# Mutating an antibody Fv against a UPF0346 protein

The surface this antibody Fv covers is a patch of helices and loops on UPF0346 protein SAMEN02745116_01507, from Bacilli, where nonpolar side chains mix with charged ones. All structures and outcomes here are computational predictions, and none has been measured by experiment.

Target sequence: MGRSFYHYLMSERNPKGHTTASVLANLVDKDISFPKHSEEYEEVSSYLELEGYLPSMSLFDEVWAEYLEKNK

Starting Fv: VH: EVQLVQSGAEVKKPGASVKVSCKASGYDLTNDYIHWVRQAPGQGLEWIGYILPVFDLSTYRRKFQGRVTMTADTSTSTVYMELSSLRSEDTAVYYCARRKGIYTDFDYWGQGTLVTVSS VL: DVQVTQSPSSLSASVGDRVTITCRSSQSIYYSDRKRDRSWYLHKPGKAPQLLIYEASNRASGVPDRFSGSGSGTDFTLTISSLQPEDFATYYCQQRRRSTRTFGQGTKVEIK

Modelled complex:
């Protein structure tokens, strides 16, 4: 059983980091409504798009690919 | 404690460009969104777009696409909005406003910058 | 973009009156009309706009309890239960859809 996307992001959190994952983690860390248990791309991507998190969802796709690789 | 301080009033001719600055103090721009809103004389509020300063990435209202550019300099906690190909209809007070994270709407506003486009 | 129609465009009222301002957003098949997408602002000449209500019904910090917001679906309202002299202003609703924002055209409230 792998980690949820939220738990992956929290391991990448770095207040001073400039990677896409660390920045997204910092944003998500402050979002009490984030689907913290999800491992489903469609659930997380739909949430981020609906909430208007990012100007471009390609940034999310980069982080999701990293999550899948590290969450084998 | 939280303030958004904008650059001073500008007078421009049609066809020119204007660049308005918005400097944040009392907090870090990281993970905040800065929106731009204008009000022409006798008109209502009009949303222009926003920038996510940490990525220096923006989304604009379709009406402004191609004429507006928003940029950020996080080292100085400053965002900029540049509007090109100015017309008399662009005469307005331009506001920057913060949206903190994803939950709150525009809770802090700059004082406004009057841009006058005179023929 | 979502279109938002605000009514009335202006009104005159006496101190102590109950005032209601209504906004109607255009129908959207793709997005529900979530409370998170709705807010109200007060704007006085010479000052920056001020957030009154966010998420349709929550008062922003420092906003008196005479201001309330409600509504669901395509309609949402701002109510001032007992109008005060300092409430002379123009009021704007705002509707969000994804990353975009649309303000209503405004309601000018004049105190008799």
């Amino acid at each position: 059983m792998g980690r949820s996307f939220y738990h992956y992001l929290m391991s990448e959190r770095n207040p001073k980091g400039h990677t896409t994952a660390s920045v997204l983690a910092n944003l998500v860390d402050k979002d009490i409504s984030f689907p913290k248990h999800s491992e489903e791309y469609e659930e997380v991507s739909s949430y981020l798009e609906l909430e208007g998190y990012l100007p471009s969802m390609s940034l999310f796709d980069e982080v999701w690919a990293e999550y899948l690789e590290k969450n084998k | 404690e939280v303030q958004l301080v904008q650059s001073g009033a500008e007078v421009k001719k049609p066809g020119a460009s204007v660049k308005v600055s918005c400097k944040a103090s009392g907090y870090d721009l990281t993970n905040d969104y800065i929106h731009w809103v204008r009000q022409a004389p006798g008109q209502g509020l009009e949303w222009i777009g926003y920038i996510l300063p940490v990525f220096d990435l923006s989304t604009y209202r379709r009406k402004f696409q191609g004429r507006v550019t928003m940029t950020a300099d996080t080292s100085t906690s400053t965002v900029y909005m540049e509007l090109s190909s100015l017309r008399s209809e662009d005469t307005a007070v331009y506001y920057c406003a913060r949206r903190k994270g994803i939950y709150t709407d525009f809770d802090y506003w700059g004082q406004g910058t009057l841009v006058t486009v005179s023929s | 973009d979502v279109q938002v129609t605000q009514s009335p465009s202006s009104l005159s009222a006496s101190v102590g009156d109950r005032v209601t301002i209504t906004c109607r957003s255009s129908q959207s098949i793709y997005y529900s009309d979530r409370k998170r997408d709705r807010s109200w602002y007060l704007h006085k000449p010479g000052k920056a706009p001020q957030l009154l209500i966010y998420e349709a019904s929550n008062r922003a910090s420092g906003v008196p309890d005479r201001f309330s917001g409600s509504g669901s679906g395509t309609d949402f309202t701002l109510t001032i239960s007992s109008l005060q002299p300092e409430d002379f202003a123009t009021y704007y609703c705002q509707q969000r859809r994804r990353s975009t924002r649309t303000f209503g055209q405004g309601t000018k409230v004049e105190i008799k």

HC and LC mark the antibody's heavy and light chains. Numbering runs sequentially along each chain and follows no antibody scheme.

At the start, CDR-H2 lies against target T20, V23, P55 and L59, HC Y33 and HC I102 meet target Y53, and several LC arginines pair with target E49 and E51. Each mutant is built on and compared with the template, meaning the best design so far.

## HC Y33R

Predicted binding is far weaker with HC Y33R. The CDR-H1 tyrosine rests against target Y53 and hydrogen bonds to its backbone. Arginine can donate hydrogen bonds too, but a flexible, charged chain is probably a poor substitute for the ring. The mutant has no reliable modelled pose to check this against.

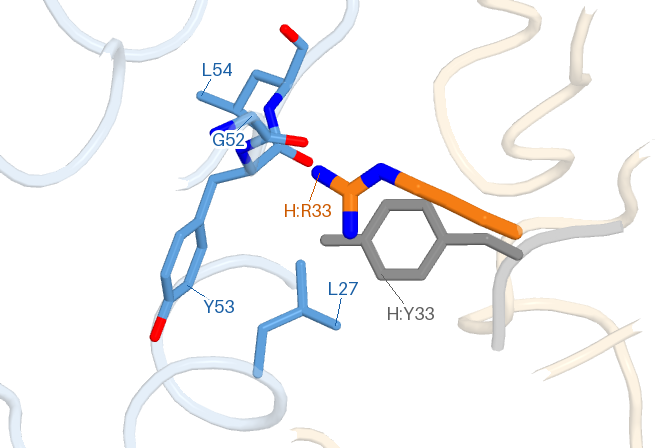
HC Y33R is overlaid on the template's pose, with the old side chain in gray, the new one in orange and target L27, G52, Y53 and L54 in blue. Only one of the repeated predictions is pictured each time, with dashes for its possible hydrogen bonds; only those that persist from model to model count as bonds in the text.

## HC Y33V

HC Y33V is predicted to be severely damaging. Valine is nonpolar, but it has no hydroxyl and is probably too short to reach target Y53 as tyrosine does. Its actual contacts are uncertain, and the starting design remains the template.

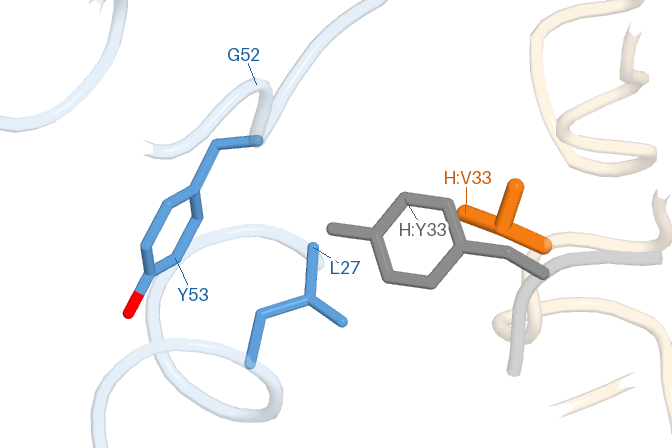
HC Y33V is laid onto the template's pose beside target L27, G52 and Y53.

## HC F55I

HC F55I gives stronger predicted binding and becomes the template. This CDR-H2 phenylalanine touches target T20, V23 and L59, while isoleucine keeps only the latter two. Elsewhere, HC Y50 gains a hydrogen bond to the target L54 backbone, HC V54 meets target H18, and HC I102 reaches target K30, although LC R96 loses its salt bridge to target E51. The smaller side chain may let the surrounding loops settle closer.

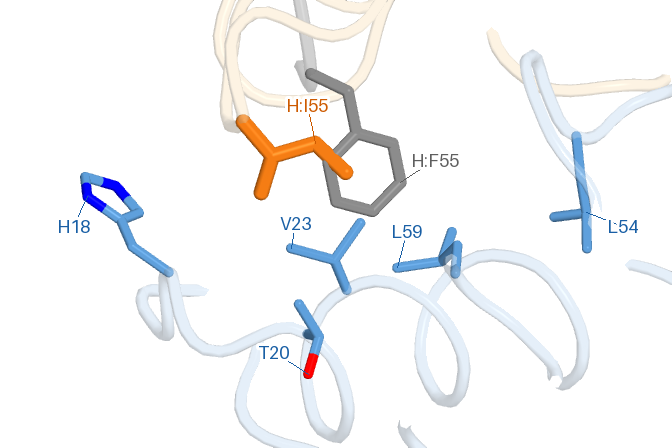
HC F55I is shown with target H18, T20, V23, L54 and L59.

## HC Y103R

HC Y103R is predicted to be tolerated, with no real gain, so the tyrosine stays. In CDR-H3, it lies along target K30 and hydrogen bonds to that residue's backbone. Arginine instead forms a salt bridge with target D31, and HC I102 loses its contact with target K30. The new charge pair seems roughly to offset the losses.

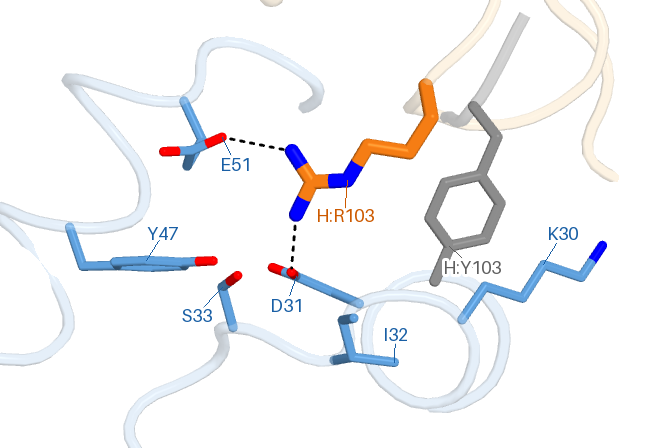
HC Y103R appears near target K30, D31, S33 and E51.

## HC S58I

With HC S58I, predicted binding is much weaker. This CDR-H2 serine only grazes target P55, and the mutant cannot be placed with confidence, so the contacts do not explain the drop. A bulky, branched side chain might disturb the loop's shape.

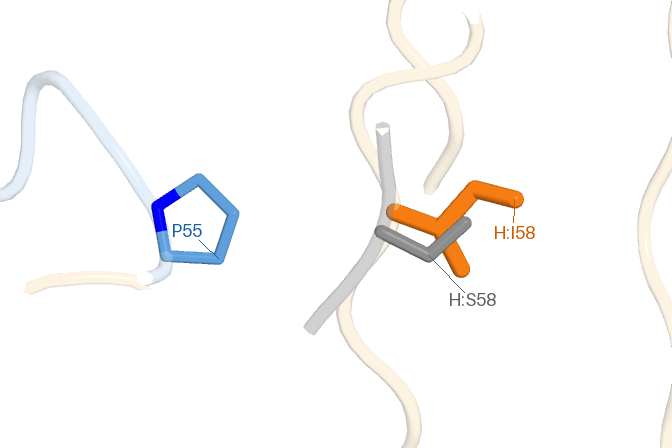
HC S58I is drawn next to target P55.

## LC R36F

LC R36F weakens predicted binding. The CDR-L1 arginine makes a salt bridge with target E51, whereas phenylalanine finds no lasting contact. LC R98 picks up packing against target L50, apparently too little to replace the charge pair.

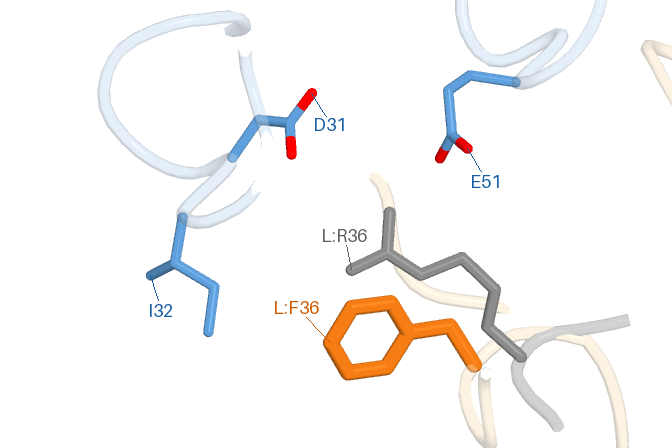
LC R36F is shown with target D31, I32 and E51.

## HC L52I + HC Y103F + LC Y30L + LC R96Y

The combination HC L52I + HC Y103F + LC Y30L + LC R96Y is predicted to be highly damaging. In the template, HC L52 sits against target P55 and LC Y30 against target L50, while HC Y103 and LC R96 hydrogen bond to the backbones of target K30 and E51, respectively. The mutations reshape two packing residues and remove a hydroxyl and a positive charge. No dependable pose emerges, and no single mutation can be blamed.

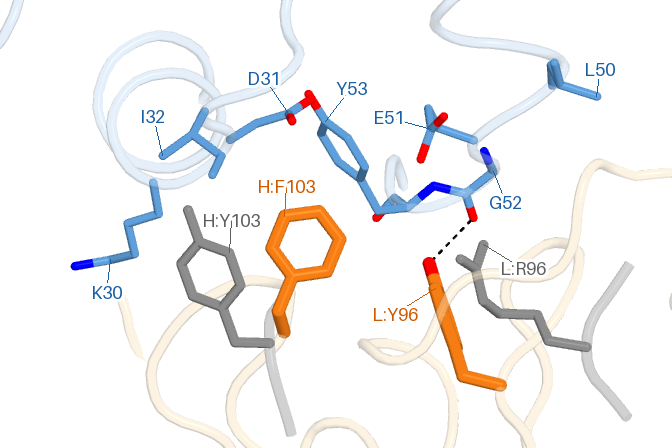
LC R96Y and HC Y103F appear with target K30, D31, L50, E51 and Y53.

## HC Y33R with HC I55 in place

On the template carrying HC I55, HC Y33R again makes predicted binding far weaker. Here the tyrosine contacts target L27 as well as Y53 and retains its backbone hydrogen bond. The mutant's pose is again unresolved, but the repeat suggests that arginine suits this partly nonpolar site poorly in either background.

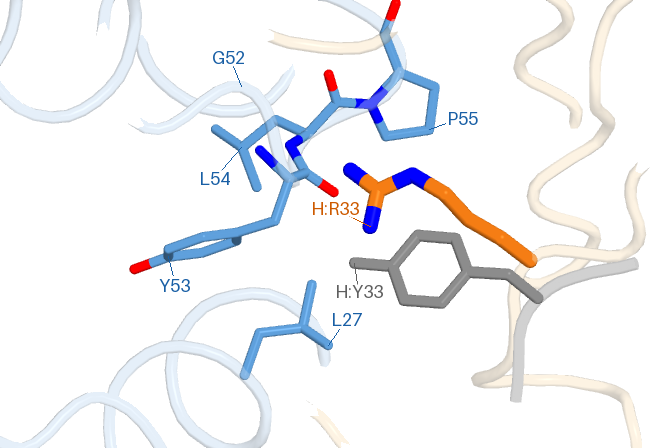
HC Y33R is superimposed on the template's pose near target L27, Y53 and P55.

## HC N31F

HC N31F is predicted to be advantageous and is carried forward. The CDR-H1 asparagine only brushes target P15 and N26, but phenylalanine packs against target K16 and H18. A broad ring plausibly suits the lysine's carbon chain and the histidine's flat face. HC Y103 also gains a hydrogen bond to target E51 and contact with target Y53.

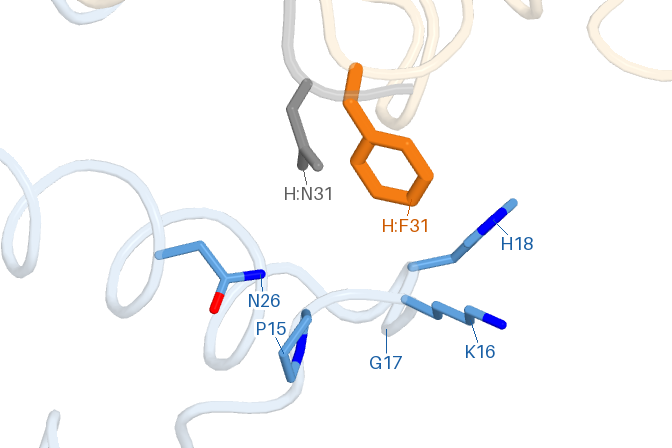
HC N31F is shown beside target P15, K16, G17, H18 and N26.

## HC I55T

Predicted binding is about the same with HC I55T, and the template keeps isoleucine. The smaller, more polar threonine holds on to target L59 but gives up V23, which suggests some latitude at this position.

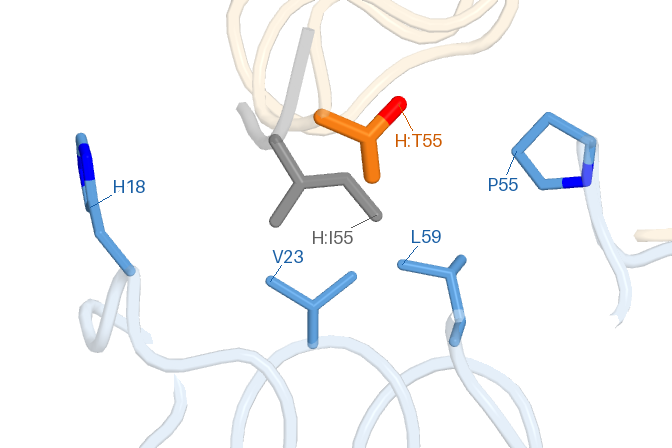
HC I55T is drawn with target H18, V23, P55 and L59.

## LC R98Y

LC R98Y leaves predicted binding essentially unchanged and is not kept. The CDR-L3 arginine both touches target E49 and forms a salt bridge with it. Tyrosine loses the charge pair but lies against target E49 and L50, so the wider packing may compensate.

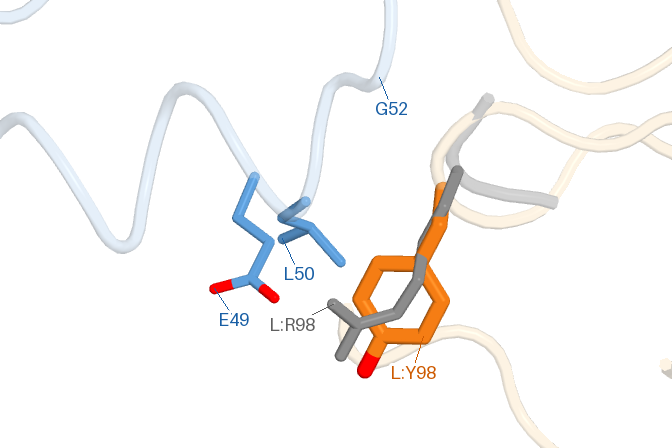
LC R98Y appears beside target E49, L50 and G52.

## HC S58A + HC I102G + LC Y30L + LC S99N

Much weaker predicted binding follows from HC S58A + HC I102G + LC Y30L + LC S99N. The two serines make only glancing contacts in the template, while LC Y30 meets target L50 and HC I102 nestles among target L27, K30, D31 and Y53. Glycine removes that CDR-H3 side chain and adds flexibility, making it a reasonable suspect. With four mutations and no trustworthy pose, however, the cause stays open.

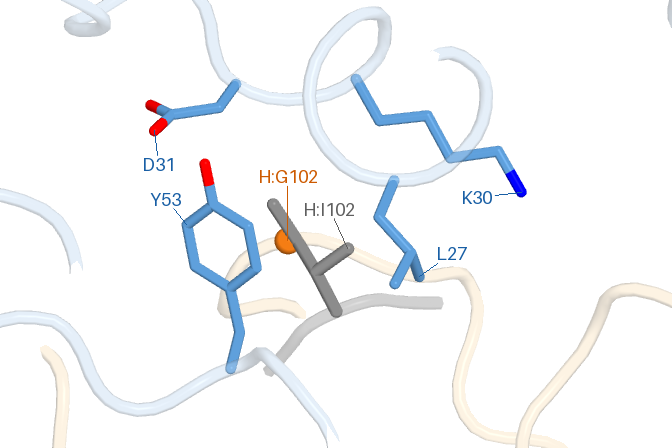
HC I102G is shown among target L27, K30, D31 and Y53.

## HC I55L + HC S58A + HC D105H + LC S99T

Predicted binding is stronger with HC I55L + HC S58A + HC D105H + LC S99T, and all four enter the template. HC L55 reaches target T20 in addition to V23 and L59. In CDR-L3, LC T99 packs against target G52, which serine only skimmed. HC A58 still just grazes target P55, and HC position 105 has no steady contact before or after.

Nearby, HC Y33 gains contact with target P55, HC L57 meets target L59, and HC Y50 adds a hydrogen bond to the target G52 backbone. HC Y103 loses its contacts with target E51 and Y53. A closer nonpolar fit could explain the gain, but no mutation can be credited alone.

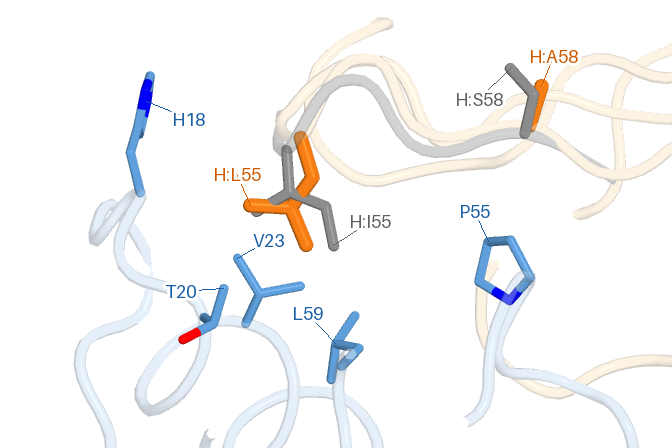
HC I55L and HC S58A appear with target H18, T20, V23, P55 and L59.

## HC L57R + HC I102G + LC I29L + LC R98K

The mutant HC L57R + HC I102G + LC I29L + LC R98K has weaker predicted binding. HC R57 keeps leucine's contacts with target P55 and L59 but loses S56. HC G102 scarcely reaches target L27 and gives up K30, D31 and Y53. LC K98 preserves the salt bridge to target E49, and LC position 29 makes no lasting contact either way.

HC Y33 also loses target P55, and HC L55 loses target L59. Reduced heavy-chain packing is the likeliest cause, though the mutations are not separated.

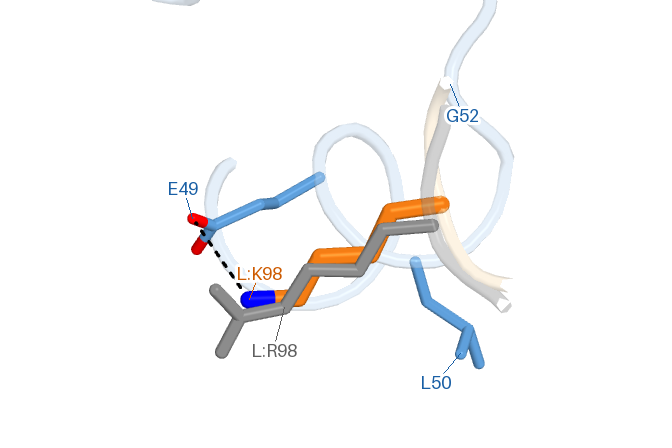
LC R98K is drawn near target E49, L50 and G52.

## HC Y33I + LC R34Q + LC R96S + LC T99D

Together, HC Y33I + LC R34Q + LC R96S + LC T99D are predicted to be damaging. HC I33 loses the hydrogen bond to target Y53 and only brushes P55. LC Q34 drops the salt bridge to target E51, LC S96 drops the backbone hydrogen bonds to target L50 and E51, and LC D99 merely skims target G52, L54 and P55.

HC Y50 trades its backbone bond from target G52 to P55, HC R99 bonds to the target Y53 backbone, and LC R36 touches target E51. Meanwhile, HC L55 loses target T20 and HC T59 loses target P55. Removing two positive charges and adding a negative one near an acidic patch probably contributes to the decline.

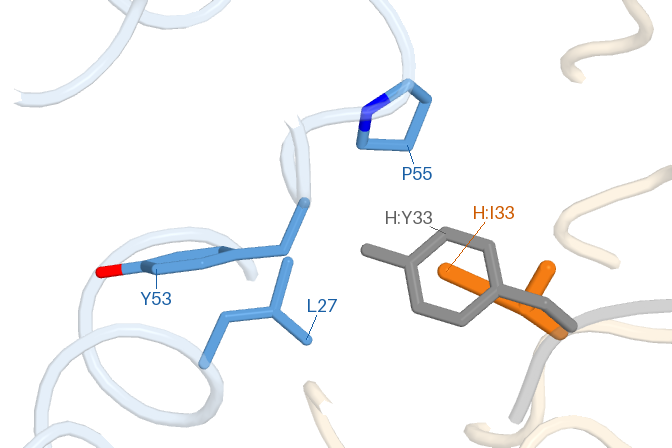
HC Y33I is shown with target L27, Y53 and P55.

## The best design and what the target favors

The best design carries HC N31F + HC F55L + HC S58A + HC D105H + LC S99T relative to the start. Its predicted binding is far stronger, and its interface is modelled with confidence.

Final Fv: VH: EVQLVQSGAEVKKPGASVKVSCKASGYDLTFDYIHWVRQAPGQGLEWIGYILPVLDLATYRRKFQGRVTMTADTSTSTVYMELSSLRSEDTAVYYCARRKGIYTHFDYWGQGTLVTVSS VL: DVQVTQSPSSLSASVGDRVTITCRSSQSIYYSDRKRDRSWYLHKPGKAPQLLIYEASNRASGVPDRFSGSGSGTDFTLTISSLQPEDFATYYCQQRRRTTRTFGQGTKVEIK

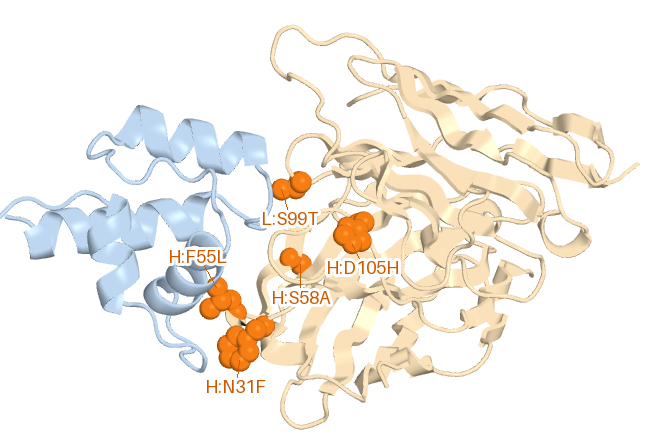
The whole final complex shows the target in pale blue and the Fv in pale orange, with side chains that differ from the start as orange spheres.

On the heavy chain, the predictions favor an aromatic ring at HC 31 against target K16 and H18, and tyrosines at HC 33 and HC 50 to hydrogen bond with the backbone of target G52 to L54. Medium-sized nonpolar side chains at HC 52, 54, 55 and 57 cover target T20, V23, P55 and L59, although threonine is tolerated at HC 55. HC I102 fills the site among target L27, K30, D31 and Y53.

On the light chain, they favor arginines at LC 34, 36 and 96 around target E51, though only LC 36 is tested alone. LC 98 can meet target E49 with either arginine or tyrosine.

The predictions argue against replacing HC Y33, putting a bulky residue like isoleucine at HC 58, or stripping positive charge from around target E51. Glycine at HC 102 also looks unfavorable, although that evidence comes only from combined mutations.